Side-chain replacements in a nanobody against a bacterial ferredoxin family protein

The target is a bacterial protein of the ferredoxin family, a group known as iron-sulfur electron carriers.

Target sequence: MSGGYYMGIPRERIPWAPTVRQEVCSGCQSCVETCPNDVLAFDEQKSHAIVVKPLVCVVLCDKCAQFCPEDAIIFPDRIEFRKQLLQLARDSRQTPSPA

Its site has two main stretches. One runs from Ser26 through a loop to Ser30 and Glu33 in a helix. The other runs from helical Ala65, Gln66 and Phe67 into a loop holding Cys68, Pro69 and the acidic Glu70 and Asp71. Strand residues Phe42 and Ser47 complete the site.

Starting nanobody: QVQLVESGGGLVQAGGSLRLSCAASESIDNYKFIGWFRQAPGPEREFVATINLIGGKPYYRNSVKGRFTISRDNAKNTVYLQMNNMKPEDTAVYYCAATSKDGYFPRRKYNYWGQGTQVTVSS

Here is the predicted structure of the unmutated complex.
């Protein structure tokens, strides 16, 4: 499930996942149905989407946001994220500090 | 240039029905989604319903699910919103909107909008 790698970086160190603006979510569930990795689920009591498996979100995928009619799904800024990702990759190649 | 024209708005008693139509100036197969948004005085515009034109899957705002049905007629380049069991809170200007099918477009917004049609539900 979790624990994979992307560009040599452990997935749990990569901050790529959706955030749901719950106050504008219509409850249509299109994002839940669109994601093949079940990153999102529907909270029946509050009638909005929630993020339940952020670590299985494909790095740089934002398909769920493209199908959100209220623009309720937010991802990190792609330019800043790519810079962060390159730095994490450099750090991973230098072997992390011993425990 | 895409144009969307709404019709079918009007005054209806609570519990009644209306059917809105959205006629597109070109084939609806050129779009990925066509749907409906509404705006009441004061509140921001809100999503009502949309249909994925690839496969015909509809999506609804939770508060209208079971009362409203979206459908399409490809031969007439028209999408319909059947609104049943209407309530005073359904009172709004209803807008038809569509997304393009192009490989890249603004990912979070419908690109094409109609002029709106008033729907008023009296108690």
């Amino acid at each position: 499930m979790s624990g994979g790698y992307y560009m040599g970086i452990p997935r749990e160190r990569i901050p790529w996942a959706p955030t749901v603006r719950q106050e504008v979510c219509s409850g249509c569930q299109s994002c839940v149905e669109t994601c093949p990795n079940d990153v999102l689920a529907f909270d029946e009591q509050k009638s909005h989407a929630i993020v339940v498996k952020p670590l299985v979100c494909v790095v740089l995928c934002d398909k769920c946001a493209q199908f959100c009619p209220e623009d309720a799904i937010i991802f990190p800024d792609r330019i800043e994220f790519r810079k962060q990702l390159l730095q994490l990759a450099r750090d991973s190649r230098q072997t992390p500090s011993p425990a | 240039q895409v144009q969307l024209v709404e019709s079918g708005g009007g005054l209806v008693q609570a519990g009644g029905s209306l059917r809105l139509s959205c006629a597109a100036s070109e084939s609806i197969d050129n779009y990925k989604f066509i749907g409906w948004f509404r705006q009441a005085p004061g509140p921001e515009r809100e999503f009502v319903a949309t249909i994925n034109l690839i496969g015909g899957k509809p999506y609804y705002r939770n508060s209208v699910k079971g009362r409203f049905t979206i459908s399409r007629d490809n031969a007439k380049n028209t999408v319909y919103l059947q609104m049943n069991n209407m309530k005073p809170e359904d009172t709004a200007v209803y807008y038809c909107a569509a997304t393009s099918k192009d490989g890249y477009f603004p990912r979070r917004k419908y690109n094409y909008w109609g002029q709106g049609t008033q729907v008023t539900v009296s108690s």

Numbering is sequential along each chain, with no antibody scheme applied. Structures and binding effects alike are computed, with a model's interface score standing in for measurement.

At the start, the binder's framework Phe47 rests on target Pro69 and Glu70, and its Arg61 forms a salt bridge with that glutamate. Binder Asn62 hydrogen-bonds to target Ser26 and Ser47, while Lys57 and Tyr59 of CDR2 meet target Glu33 and Ser30. Each variant is made from, and compared with, the best design so far, called the parent sequence. Replacements are always in the binder.

Variant 1. Histidine in place of Lys57 (CDR2), with tryptophan in place of Arg108 (CDR3), is predicted to weaken binding. In the parent, Lys57 forms a salt bridge with target Glu33 and Arg108 grazes target Asp71. The variant cannot be placed with confidence. Losing positive charge beside two acids is a plausible cause, though the replacements cannot be judged separately.

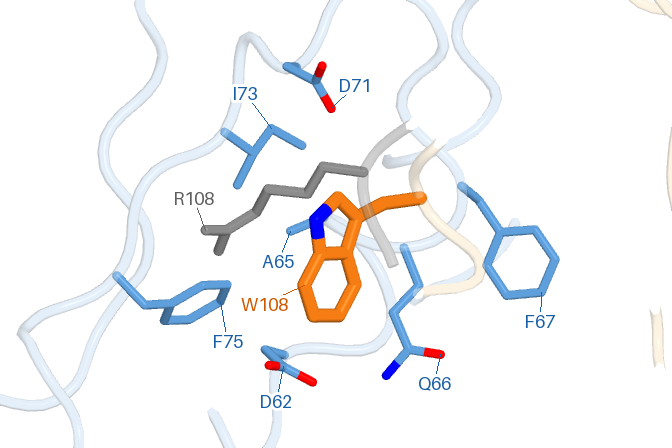
Tryptophan in place of Arg108 near target Phe67 and Asp71, overlaid on the parent's pose, with the old side chain gray, the new one orange and target residues blue. These views use one predicted model apiece and draw its polar contacts as dashes; the text follows the consensus of the predictions, so the two can differ.

Variant 2. With arginine in place of Tyr59 (CDR2), the predicted effect is strongly negative. The tyrosine lies against target Ser30, and no reliable pose emerges without it. A flexible, charged chain may be a poor substitute for a flat ring against this helix.

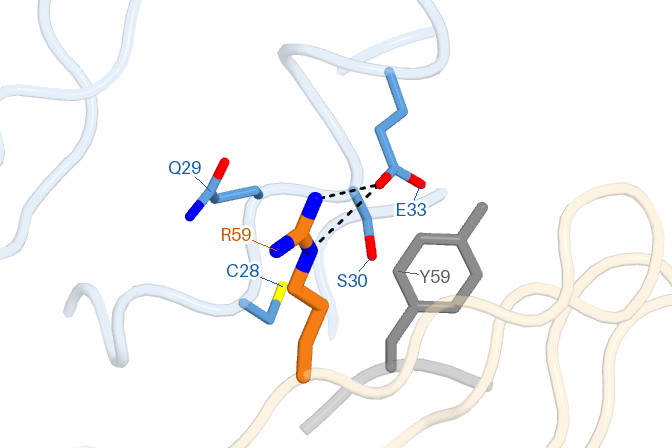
Arginine in place of Tyr59, with target Gln29, Ser30 and Glu33.

Variant 3. Asparagine in place of Arg107 and arginine in place of Tyr110, both in CDR3, give a design far inferior by the score. Neither original residue holds a steady contact with the target, and the variant's pose is uncertain, so the contacts do not explain the drop.

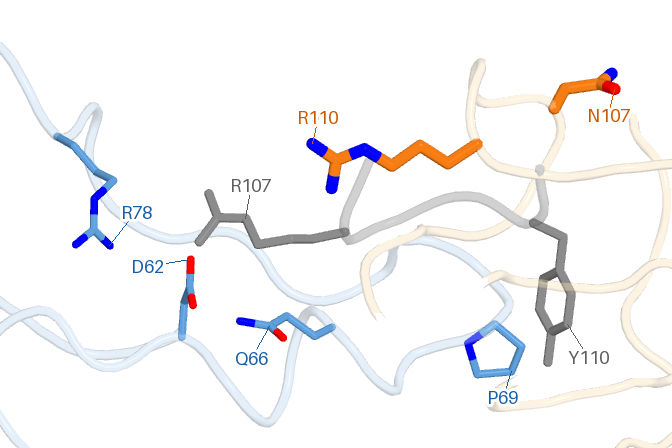
Asparagine in place of Arg107 and arginine in place of Tyr110, overlaid on the parent's pose near target Gln66 and Pro69.

Variant 4. Asparagine in place of Arg107, now with tyrosine in place of Lys109 (CDR3), is predicted to weaken binding greatly. Again no steady parent contact is at stake, and no dependable pose results. The shared asparagine is a suspect, perhaps because it removes positive charge near an acidic target loop, but it is not tested alone.

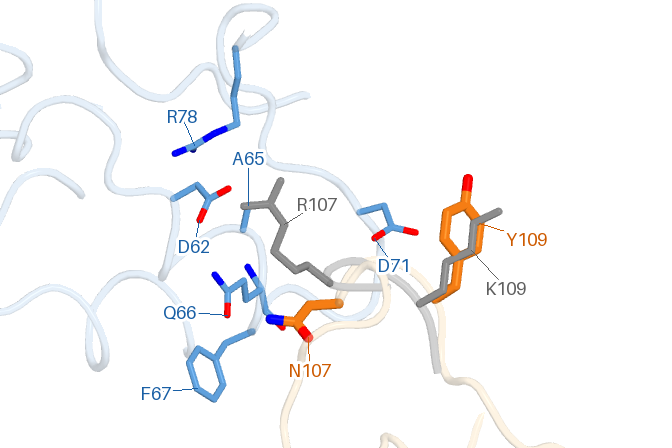
Asparagine in place of Arg107 and tyrosine in place of Lys109, overlaid on the parent's pose near target Gln66, Phe67 and Asp71.

Variant 5. Tryptophan in place of both Lys32 (CDR1) and Tyr110 (CDR3) leaves predicted binding about the same. Position 32 has no lasting target contact before or after, and Trp110 only brushes target Pro69. The larger rings apparently find little to grip, and the parent sequence stays.

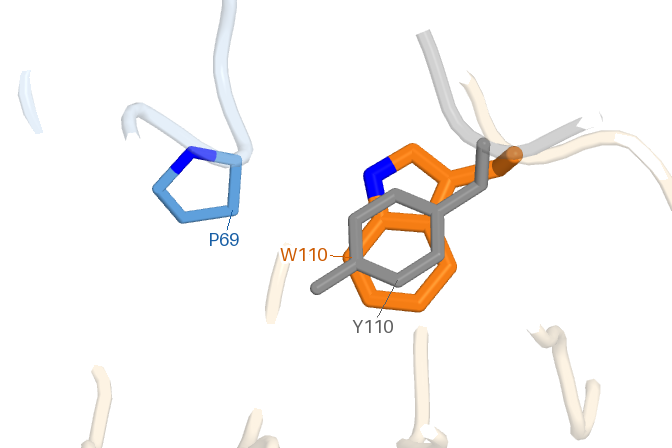
Tryptophan in place of Tyr110, with target Pro69.

Variant 6. Phenylalanine in place of Tyr31 (CDR1), with lysine in place of Arg107, is predicted to strengthen binding. Position 31 makes no steady contact in either form. Unlike the arginine, Lys107 forms a salt bridge with target Glu70 and a backbone-to-backbone hydrogen bond with target Pro69. Its slimmer cationic tip may fit this loop better, although Phe31 could contribute indirectly. Both replacements enter the parent sequence.

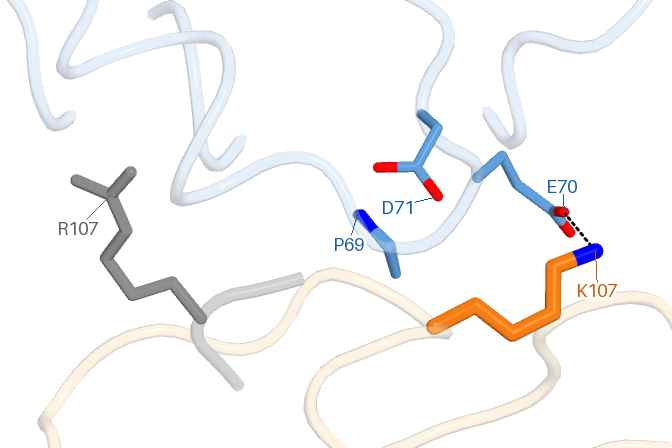
Lysine in place of Arg107 beside target Pro69, Glu70 and Asp71, with the old binder overlaid on the new pose.

Variant 7. Serine in place of Tyr59 is far inferior by the score. The ring that covers target Ser30 is gone, and the model settles on no pose. Serine retains a hydroxyl, which suggests that the tyrosine's size and shape are what count.

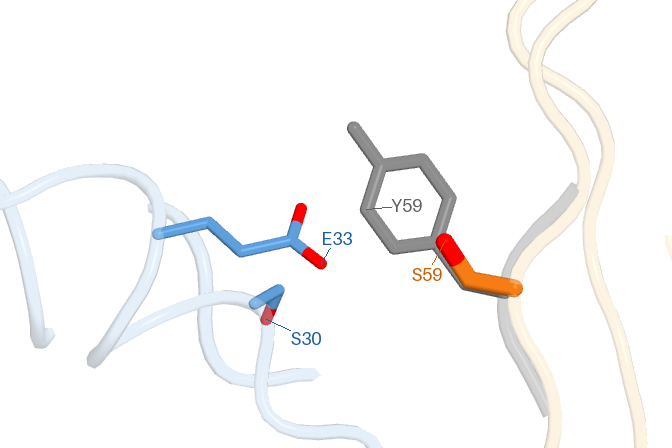
Serine in place of Tyr59, overlaid on the parent's pose beside target Ser30 and Glu33.

Variant 8. The predicted effect of asparagine in place of Lys57 is strongly negative. Short and neutral, asparagine cannot reproduce the salt bridge to target Glu33, and the pose becomes unreliable. This single replacement suggests that position 57 needs reach and positive charge.

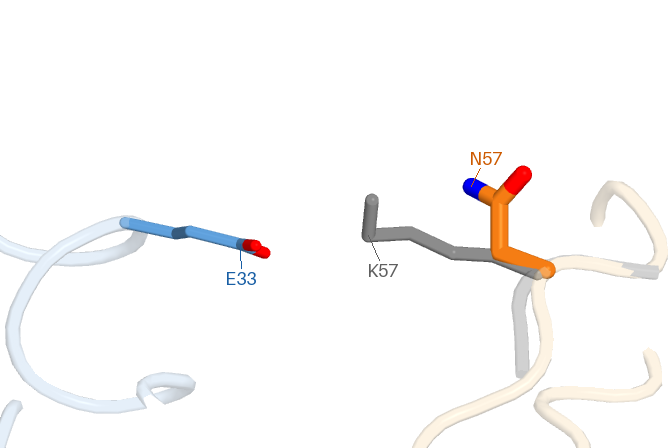
Asparagine in place of Lys57, overlaid on the parent's pose beside target Glu33.

Variant 9. Threonine in place of Tyr104 and serine in place of Phe105, both in CDR3, are predicted to weaken binding severely. In the parent, Tyr104 lies against target Gln66 and Phe67. Phe105 spans target Ser30, Phe67 and Pro69, and its backbone bonds to that of Gln66. The variant has no trustworthy pose, probably because two small polar residues cannot cover this largely hydrophobic patch.

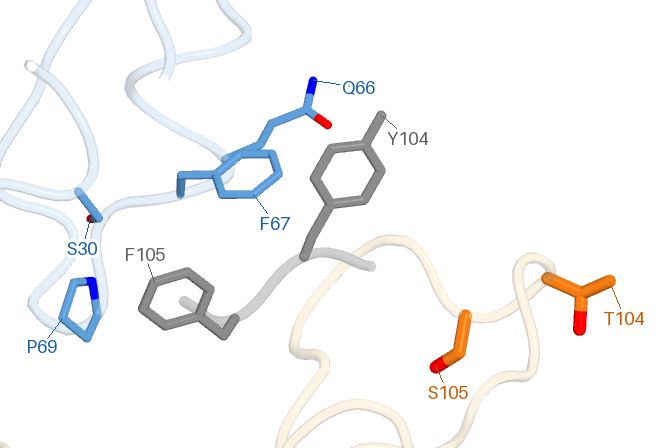
Threonine in place of Tyr104 and serine in place of Phe105, overlaid on the parent's pose at target Ser30, Gln66, Phe67 and Pro69.

Variant 10. Leucine in place of Phe105, with lysine in place of Arg108, is far inferior by the score. The parent has Phe105 on the hydrophobic patch and Arg108 in a salt bridge with target Asp71, whereas the variant's placement is uncertain. Hydrophobicity and charge are both preserved, so shape may matter at either position or both.

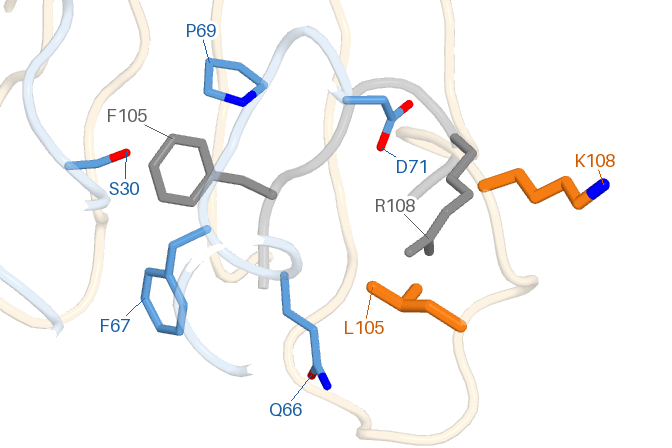
Leucine in place of Phe105 and lysine in place of Arg108, overlaid on the parent's pose near target Phe67, Pro69 and Asp71.

Variant 11. For proline in place of Thr99 and methionine in place of Phe105, both in CDR3, the predicted effect is positive. Met105 keeps the packing against target Ser30, Phe67 and Pro69 and the backbone bond to Gln66, while binder Arg108 gains packing against target Asp71. Position 99 has no steady contact either way. Flexible methionine may mold to the patch, or proline may brace the loop; the two are not separated. Both are carried forward.

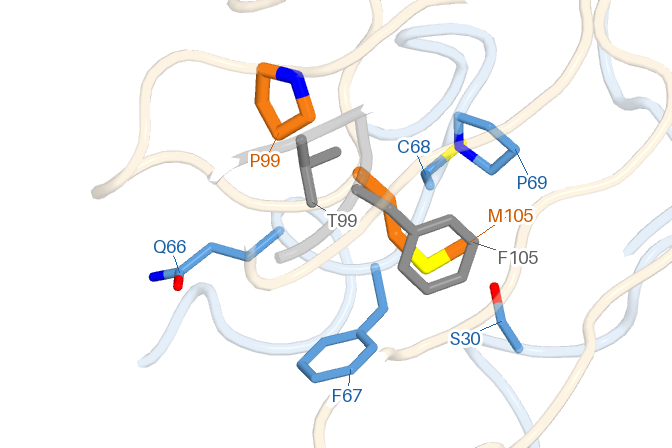
Methionine in place of Phe105, in the variant that also carries Pro99, with target Ser30, Gln66, Phe67 and Pro69.

Variant 12. Tyrosine in place of Phe33 (CDR1), with arginine in place of Lys57, is predicted to weaken binding sharply. In the parent, Phe33 rests on target Phe67 and Lys57 pairs with target Glu33. The variant yields no convincing pose. Both replacements are conservative, and the contacts offer no clear explanation.

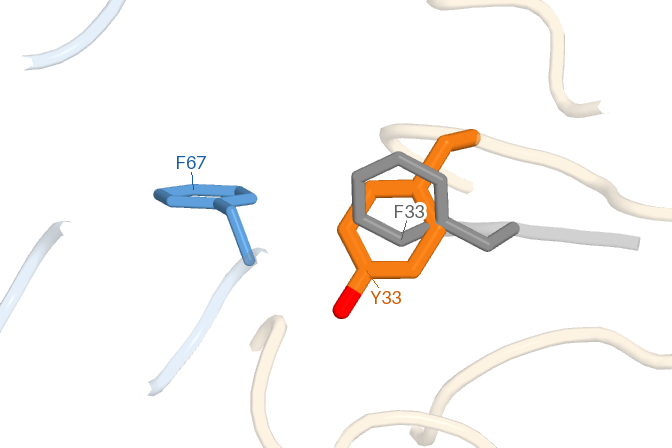
Tyrosine in place of Phe33, with target Phe67.

Variant 13. Alanine in place of Pro106 (CDR3) is superior by the score. It keeps proline's packing against target Gln66 and adds a backbone-to-backbone hydrogen bond with it. Alanine has the amide hydrogen that proline lacks, a likely reason for the gain. Binder Lys107 shifts its backbone bond from target Pro69 to Cys68 and now lies against Pro69, while framework Lys65 gains a hydrogen bond to the backbone of target Gly27. This becomes the parent sequence.

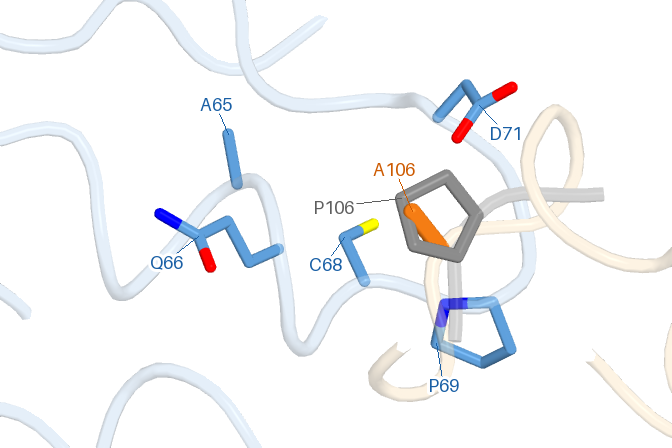
Alanine in place of Pro106, with target Gln66, Cys68 and Pro69.

Variant 14. Arginine in place of Tyr59, with isoleucine in place of Met105, has a strongly negative predicted effect. Arg59 forms a salt bridge with target Glu33 but gives up Ser30. Ile105 retains target Phe67 and the Gln66 backbone bond, but loses Ser30 and Pro69. Binder Phe47 gains contact with target Cys28, while Lys65 loses its bond and Lys107 its packing against target Asp71. The new salt bridge apparently cannot repay the lost packing. Arg59 already fares badly alone, so isoleucine's share is unclear.

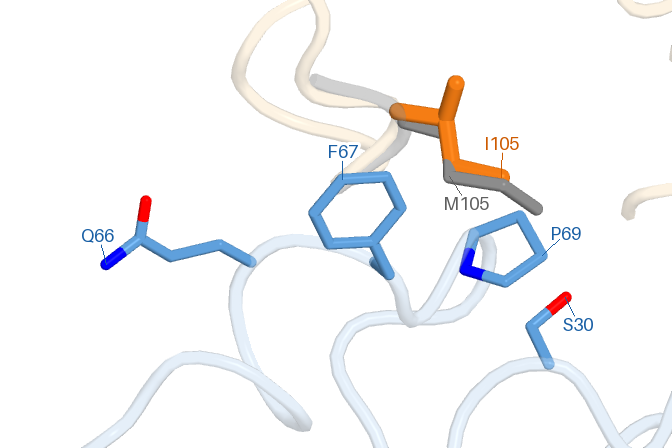
Isoleucine in place of Met105, with target Ser30, Gln66, Phe67 and Pro69.

Variant 15. Arginine in place of Lys57, on its own, is about level with the parent by the score. The salt bridge to target Glu33 persists, suggesting that either long cation can serve. Binder Lys65 loses its bond to target Gly27 at no evident cost. The parent sequence is kept.

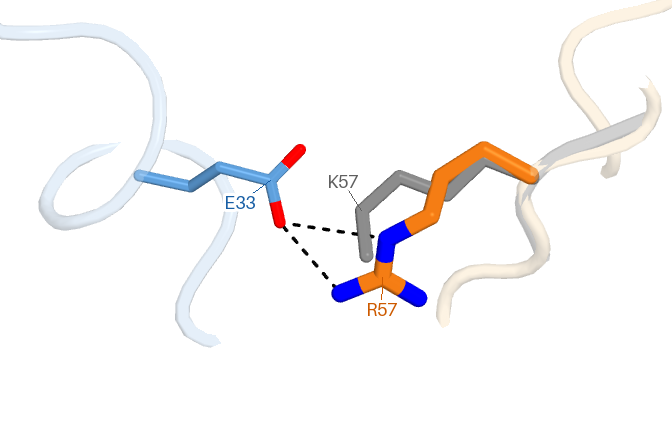
Arginine in place of Lys57, with target Glu33.

Variant 16. With arginine in place of Lys57 and tyrosine in place of Lys109, the predicted effect is neutral, and neither is adopted. The bridge to target Glu33 holds, the Lys65 bond again disappears, and position 109 still has no steady contact. Tolerance of Tyr109 adds to the suspicion of Asn107 in variant 4, although the parents differ.

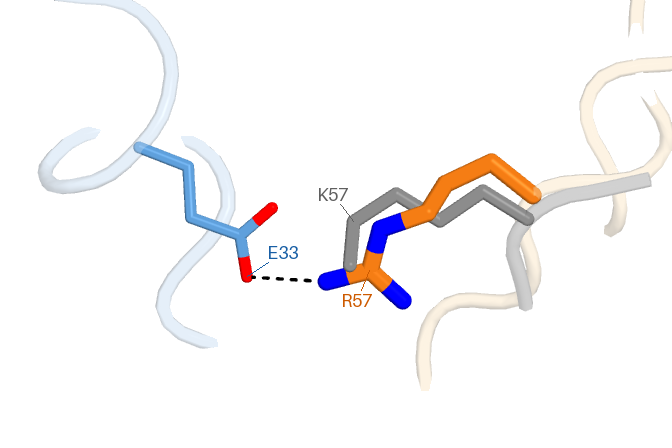
Arginine in place of Lys57 beside target Glu33, in the variant that also carries Tyr109.

Variant 17. Tyrosine in place of Phe33, alone, leaves predicted binding essentially unchanged and is not retained. The ring now only skims target Phe67, and the Lys65 bond is absent. Each half of variant 12 is thus tolerated here, so that earlier drop may reflect the combination or the parent that still had Pro106.

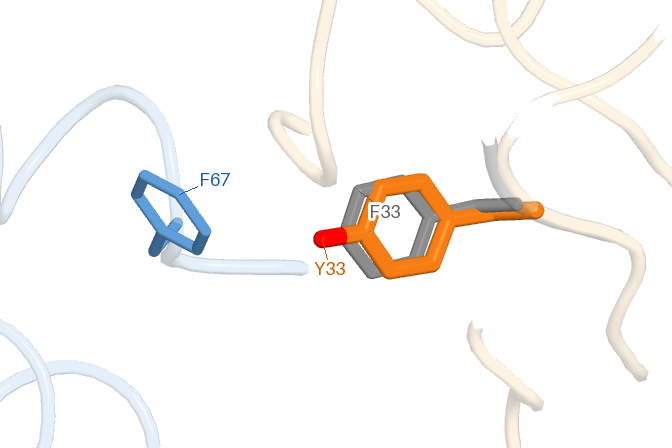
Tyrosine in place of Phe33 as a single replacement, with target Phe67.

The best design overall is variant 13, carrying Phe31, Pro99, Met105, Ala106 and Lys107. It is far superior to the start by the score, and its interface is predicted with confidence.

Final nanobody: QVQLVESGGGLVQAGGSLRLSCAASESIDNFKFIGWFRQAPGPEREFVATINLIGGKPYYRNSVKGRFTISRDNAKNTVYLQMNNMKPEDTAVYYCAAPSKDGYMAKRKYNYWGQGTQVTVSS

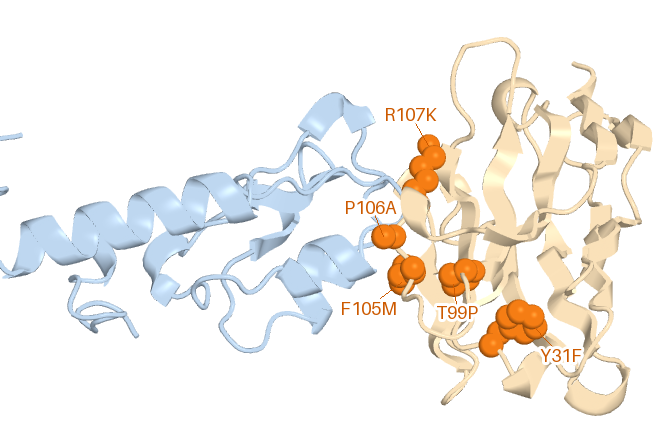
The final complex, with the target pale blue, the binder pale orange and the side chains that differ from the start as orange spheres.

Against this target, the predictions favor hydrophobic cover flanked by well-placed positive charges. Binder Tyr104 and Met105, joined by Phe33, cover target Phe67, and the methionine also reaches Ser30 and Pro69. Alanine is preferred to proline at binder position 106, probably because it frees the backbone to bond with target Gln66. Binder Lys107 and Arg108 pair with target Glu70 and Asp71, while position 57 wants lysine or, in the final background, arginine for target Glu33. Tyrosine is favored at binder position 59, against target Ser30. Framework Phe47, Arg61 and Asn62 also carry the interface but are never varied.

The predictions argue against asparagine at binder position 57 and against serine or arginine at 59. On evidence from paired replacements only, they also disfavor shrinking 104 and 105 to small polar residues, putting leucine or isoleucine at 105, placing asparagine at 107, and replacing Arg108. Added aromatic bulk at binder positions 32, 109 and 110 brings no predicted gain.